# Editing a minibinder against the antitoxin RelB

The target is the addiction module antitoxin RelB from Bacteroidota.

Target sequence: MDTTEKRNHARELIGKLDDEFFTAIYTLMESHVRQVEDRVLGYTAGGDPVKVGEFLAQADEQVQRAKAGEGLSVDELRKRSDAWLERTR

Starting binder sequence: SQMSFPMKKLIKASEEVDEDELPEKESEIQNVIDLTMENFPKSDKKPSKELFEKLDNLIKAIEKIIEKAPEELKEKFKELLEILKEIKETLKKQ

Folding the sequences together gives this model.
Amino acid sequence: MDTTEKRNHARELIGKLDDEFFTAIYTLMESHVRQVEDRVLGYTAGGDPVKVGEFLAQADEQVQRAKAGEGLSVDELRKRSDAWLERTR
Amino acid sequence: SQMSFPMKKLIKASEEVDEDELPEKESEIQNVIDLTMENFPKSDKKPSKELFEKLDNLIKAIEKIIEKAPEELKEKFKELLEILKEIKETLKKQ
């Protein structure tokens, strides 16, 4: 059984677990996700690490701002990228 | 939605393209590009391979969008793709 098939089957199995056993499995899943979110994607100019979880949280916040009309145009993004490239040289 | 983050949502979107969702996908791509620049200016330390893998997946997703998008929308996505590739290459050369 490949991973995709196992994931589909796991969705069905979750509904069959008693509460105590489900909680143990949930704790393991949450711990693993936390480990993934603690991985470093890169570093700021000051040398501080940027973690996966932090990046994803910022992305979610930006989606909310864009829905509120605070999004960028492609032209504004091009200007920002040109400035970024100049600073980064 | 399944608590999808923009980057995760774009990865899944590479498997299907719906013309009605293209304005939202444009905004999501813009946000990811902007965040990448904000978080990862050039520094003495290279970004992780995981970041580059995610950027490569986003590039592939945008290429699929361009292939299937109406002509009037292709130019915006081509510009986003160009910007993203420039950022990725700049980060790789650190």

All structures and binding outcomes here are computational predictions, and none has been measured.

## Trial 1

What happens if the binder changes leucine 35 to arginine and leucine 91 to phenylalanine?

Prediction: Computed binding goes down sharply. In the parent, here the starting design, Leu35 lies against target Phe55, Gln58, Ala59 and Gln62, while Leu91 meets target Trp84. The variant cannot be placed reliably. A charge in that partly nonpolar patch may be costly, though the new ring could also contribute.

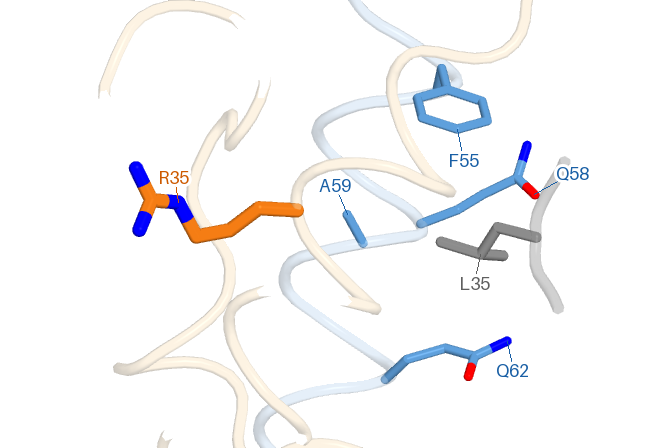
Leucine 35 to arginine, overlaid on the parent's pose, with the old side chain gray, the new one orange, and target Phe55, Gln58, Ala59 and Gln62 blue. The close-ups each come from a single predicted structure, whose polar contacts are dashed; the text follows the consensus of the predictions, so the two can differ.

## Trial 2

How does editing binder methionine 37 to leucine fare?

Prediction: The edit is computed to be unfavorable. Both side chains touch target Arg80, Ser81 and Trp84, but a backbone hydrogen bond to Trp84 disappears. Flexible, unbranched methionine may let the backbone settle better.

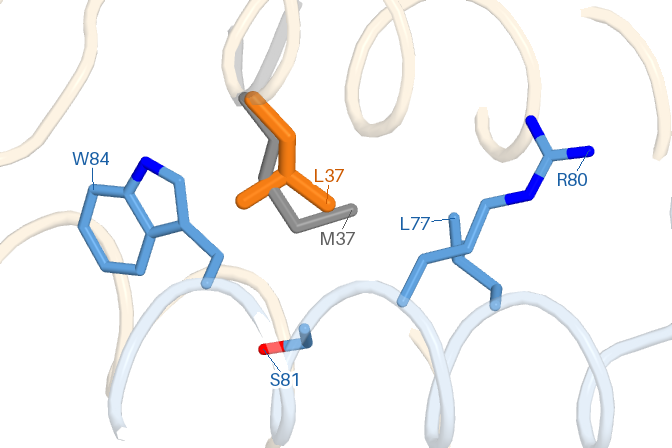
Methionine 37 to leucine, beside target Leu77, Arg80, Ser81 and Trp84.

## Trial 3

What about binder methionine 37 to phenylalanine, together with proline 41 to alanine?

Prediction: Modelled affinity falls steeply, and no dependable complex emerges. A rigid ring may fit poorly where methionine meets target Trp84, and alanine may loosen the loop where proline rests on target Thr44 and Ala45.

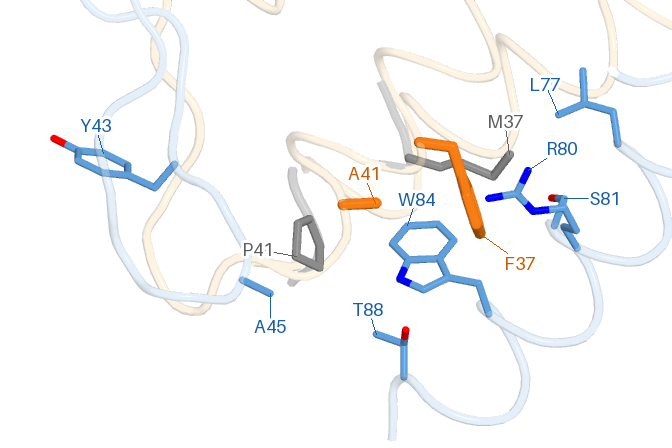
Methionine 37 to phenylalanine and proline 41 to alanine, near target Tyr43, Ala45, Arg80 and Trp84.

## Trial 4

And if binder methionine 37 to phenylalanine comes with lysine 42 to glutamate?

Prediction: The pair is computed to be strongly unfavorable. The parent's Lys42 touches target Thr88, but the variant's contacts are uncertain. Two large losses now share binder Phe37, which casts suspicion on the ring without isolating it.

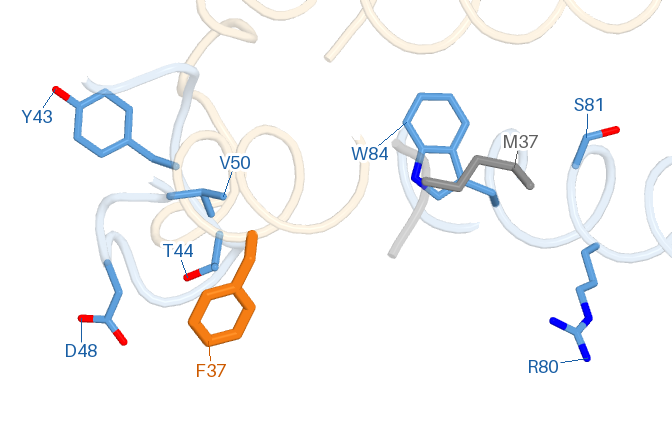
Methionine 37 to phenylalanine, overlaid on the parent's pose near target Arg80, Ser81 and Trp84.

## Trial 5

What follows from changing binder leucine 35 to serine and phenylalanine 40 to valine?

Prediction: Computed binding goes far down, leaving no trustworthy arrangement of the chains. The parent's Phe40 covers target Leu41, Gly42, Val50 and Phe55, and its Leu35 also meets that phenylalanine. Shrinking both probably strips away much of the nonpolar packing.

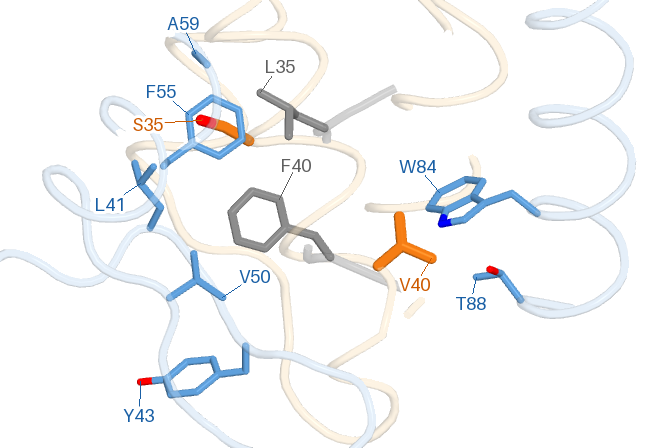
Leucine 35 to serine and phenylalanine 40 to valine, overlaid on the parent's pose near target Leu41, Val50, Phe55 and Ala59.

## Trial 6

How does the binder respond to lysine 42 to histidine plus lysine 54 to phenylalanine?

Prediction: Modelled affinity rises, and this variant becomes the parent. Binder His42 keeps lysine's contact with target Thr88, hydrogen bonds to its backbone and reaches target Arg87. In the binder's third helix, Lys54 has no steady partner, whereas Phe54 meets target Phe55, plausibly extending the nonpolar interface. Either edit could explain the gain.

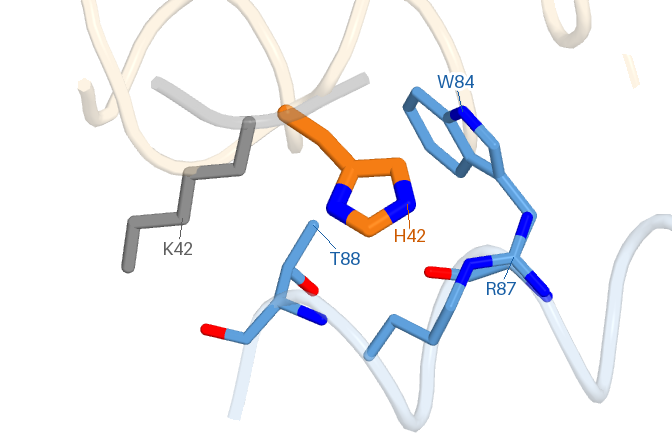
Lysine 42 to histidine, beside target Trp84, Arg87 and Thr88.

## Trial 7

What does phenylalanine 5 to tryptophan do in the binder's first helix?

Prediction: Computed binding holds about level, so the parent stays. Its Phe5 has no consistent contact, while tryptophan reaches target Asp60. A large ring probably gains little against a charged carboxylate.

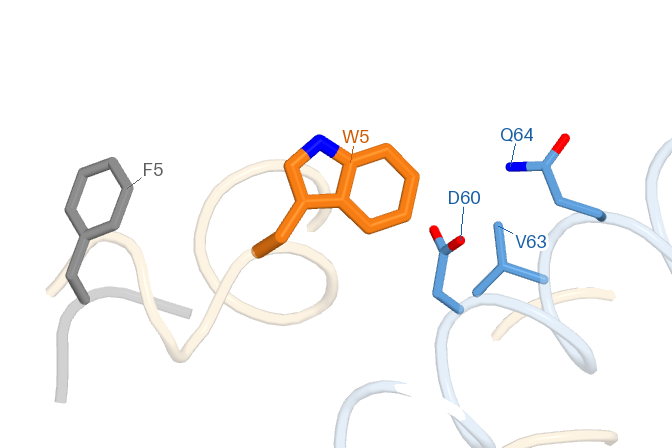
Phenylalanine 5 to tryptophan, with the parent overlaid on the new pose, near target Asp60, Val63 and Gln64.

## Trial 8

What if the binder changes glutamate 26 to isoleucine and returns histidine 42 to lysine?

Prediction: Together the edits are computed to be favorable, and both carry forward. Binder residue 26 only grazes target Val74 before and after. Lys42 gives up histidine's hydrogen bond and merely brushes target Trp84, Leu85 and Arg87. These contacts do not explain the gain, though histidine appears dispensable.

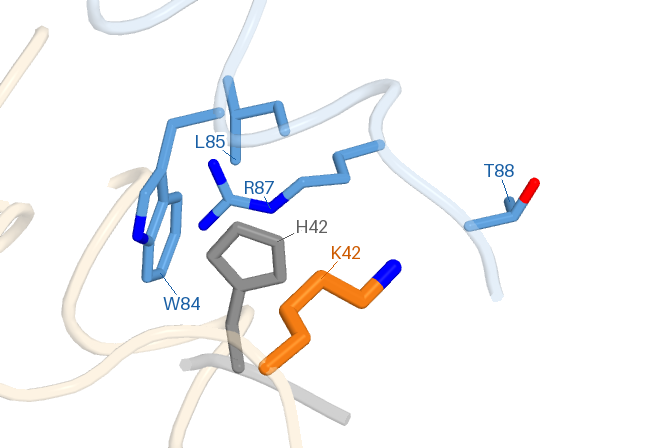
Histidine 42 to lysine, beside target Trp84, Leu85, Arg87 and Thr88.

## Trial 9

Where do binder phenylalanine 40 to isoleucine and isoleucine 83 to leucine lead?

Prediction: Modelled affinity falls. Binder Ile40 keeps target Gly42 and Val50 and adds a backbone hydrogen bond to Trp84, but loses Leu41 and Phe55. Binder Leu83 stays on target Leu77 while trading Arg78 for Ser81. Losing the ring's reach is a plausible cause, consistent with trial 5.

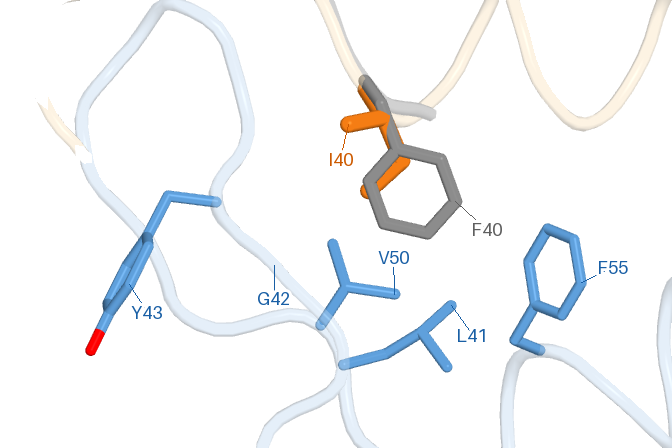
Phenylalanine 40 to isoleucine, among target Leu41, Gly42, Tyr43, Val50 and Phe55.

## Trial 10

In the binder's fourth helix, what comes of lysine 76 to glutamine and leucine 91 to alanine?

Prediction: Computed binding goes down. Lysine rests on target Val74, which glutamine scarcely reaches, and alanine loses leucine's contact with target Trp84. Both shorter side chains may leave nonpolar surface uncovered.

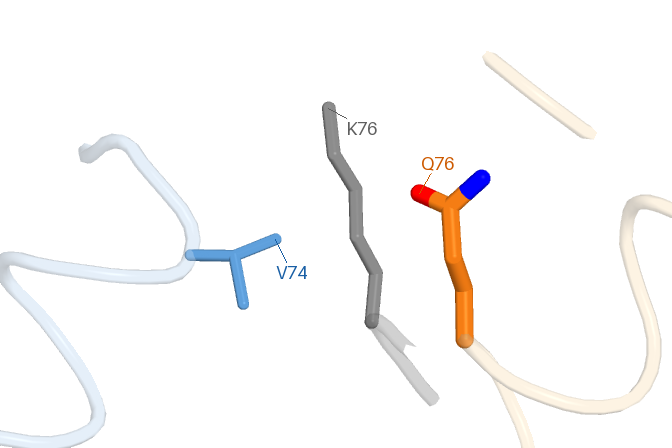
Lysine 76 to glutamine, beside target Val74.

## Trial 11

What is the effect of binder glutamate 28 to glutamine?

Prediction: Expected affinity is essentially unchanged, and the parent is kept. Glutamine retains target Val63 and Ala66 but loses Lys67, suggesting that a negative charge near that lysine contributes little.

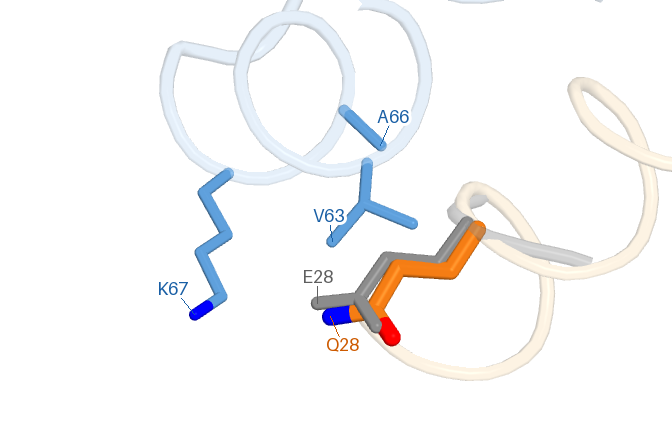
Glutamate 28 to glutamine, beside target Val63, Ala66 and Lys67.

## Trial 12

How does glutamine 30 to alanine play out in the binder's second helix?

Prediction: Computed binding goes up, making this the new parent. Glutamine hydrogen bonds to the backbone of target Leu72 and Val74 and touches Val74 and Leu77. Alanine instead nestles against Leu72 and Leu77. Binder Ser27 gains a hydrogen bond to the backbone of target Leu72, although binder Asn31 loses one to that of target Glu70. The small methyl group may let the helix sit more snugly against the leucines.

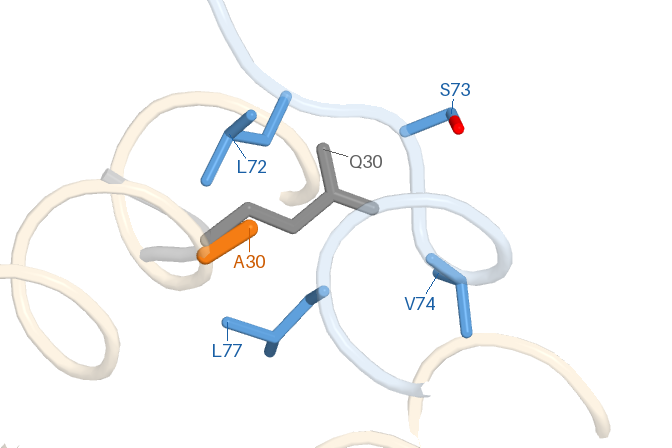
Glutamine 30 to alanine, beside target Leu72, Ser73, Val74 and Leu77.

## Trial 13

Near the binder's amino terminus, what does glutamine 2 to glutamate do?

Prediction: Modelled affinity barely moves, and the edit is not kept. Both residues hydrogen bond to target Arg39 through their backbone, which probably makes the side chain unimportant.

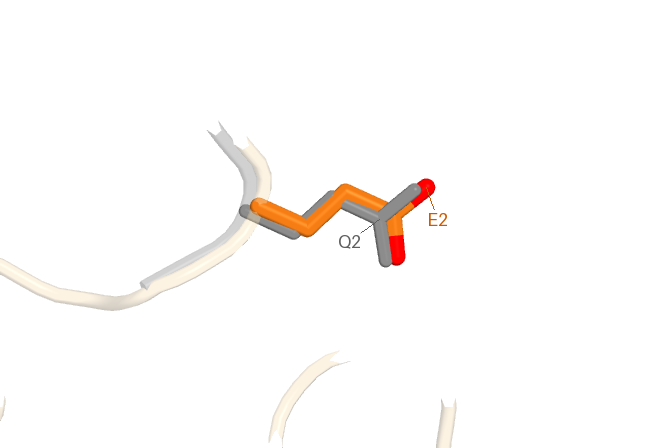
Glutamine 2 to glutamate, with no target residue close enough to draw.

## Trial 14

How do binder leucine 51 to glutamine and glutamate 86 to tyrosine fare together?

Prediction: This combination is computed to be unfavorable. Binder Gln51 still touches target Leu41 and adds a hydrogen bond to its backbone. Binder Tyr86, however, forfeits a salt bridge to target Arg78 and only skims Leu85. Binder Met7 also loses target Leu41, Phe55 and Leu56. The new hydrogen bonding apparently cannot repay these losses.

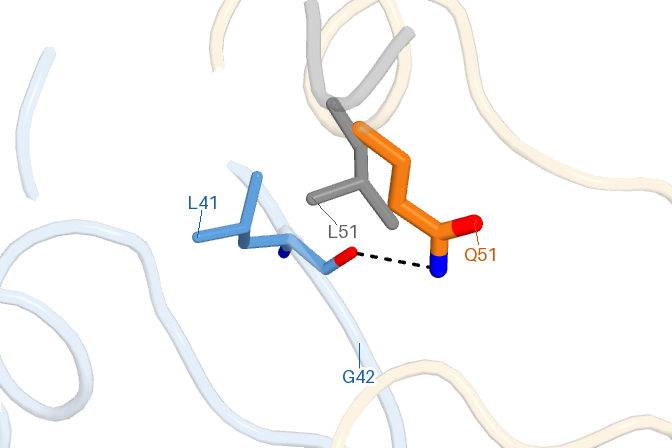
Leucine 51 to glutamine, beside target Leu41 and Gly42.

## Trial 15

What happens with binder methionine 7 to glutamate and aspartate 34 to phenylalanine?

Prediction: Expected affinity falls. The parent's Met7 lies among target Leu41, Val52, Phe55 and Leu56, an oily patch that glutamate fails to engage. Binder Phe34 still touches target Leu72 and Arg80 but cannot form aspartate's salt bridge with the arginine. Either mismatch could be responsible.

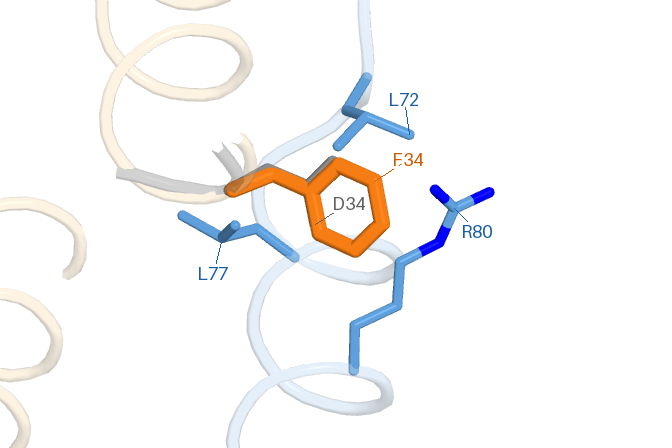
Aspartate 34 to phenylalanine, beside target Leu72, Leu77 and Arg80.

## Trial 16

What about lysine 45 to leucine in the binder's central loop?

Prediction: Computed binding stays much the same, and the parent remains. Both side chains lean on target Tyr43, so lysine's hydrocarbon stem may already supply what leucine offers.

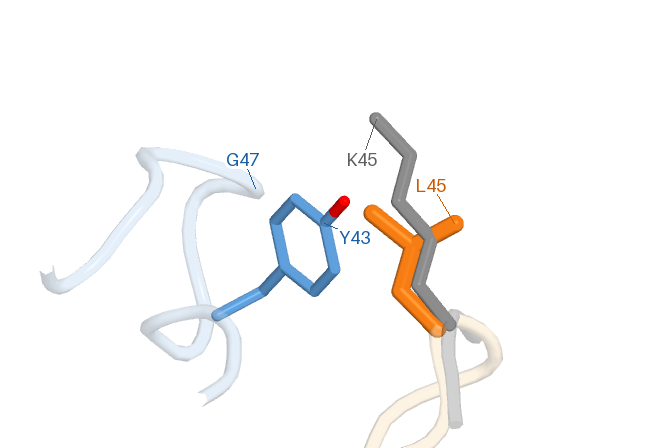
Lysine 45 to leucine, beside target Tyr43 and Gly47.

## Trial 17

What results from binder phenylalanine 5 to valine with isoleucine 26 to methionine?

Prediction: There is no clear change in modelled affinity, and neither edit is kept. Valine loses the contact that this parent's Phe5 makes with target Arg7, while methionine sits more fully on target Val74 than isoleucine does. The effects may be small or may cancel.

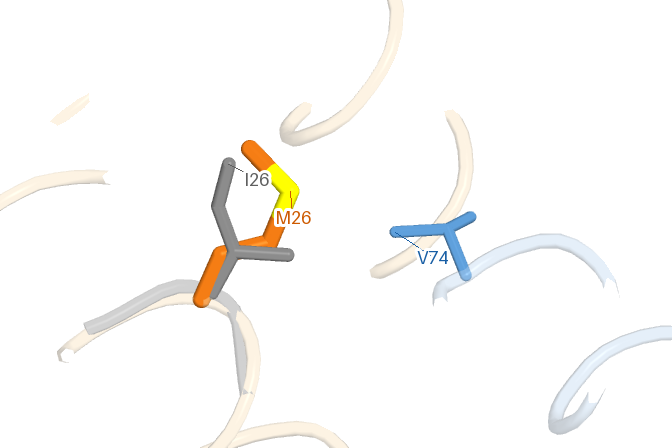
Isoleucine 26 to methionine, beside target Val74.

## What the target asks of a binder

The best design comes from trial 12, with predicted binding far better than at the start. It carries glutamate 26 to isoleucine, glutamine 30 to alanine and lysine 54 to phenylalanine.

Final binder sequence: SQMSFPMKKLIKASEEVDEDELPEKISEIANVIDLTMENFPKSDKKPSKELFEFLDNLIKAIEKIIEKAPEELKEKFKELLEILKEIKETLKKQ

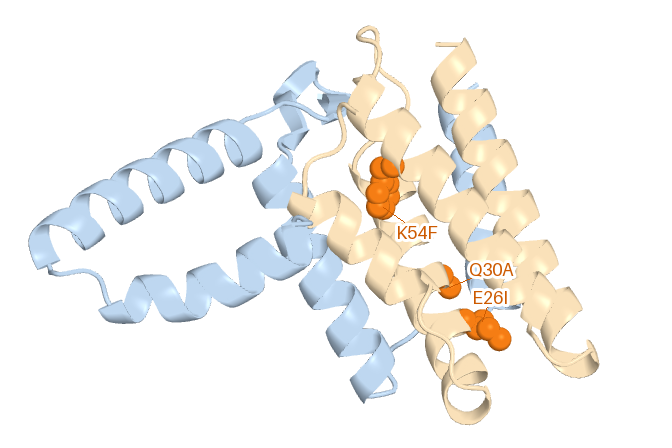
The final complex, with the target pale blue, the binder pale orange and the side chains that differ from the start as orange spheres.

The predictions favor nonpolar coverage around target Leu41 and Phe55, supplied by binder Met7, Leu35, Phe40, Leu51 and Phe54. Along the target surface from Leu72 to Trp84, they favor a binder with small alanine at 30, flexible methionine at 37 and leucine at 91. Acidic binder residues at 34 and 86 complement target Arg80 and Arg78. Among these preferences, only those at 30 and 37 rest on single edits; the others are inferred from pairs.

Binder positions 2, 5, 28 and 45 tolerate the substitutions tried. The predictions argue against shrinking the large nonpolar anchors or making them polar, putting leucine or an aromatic ring at 37, and exchanging the salt-bridging acids for aromatic side chains.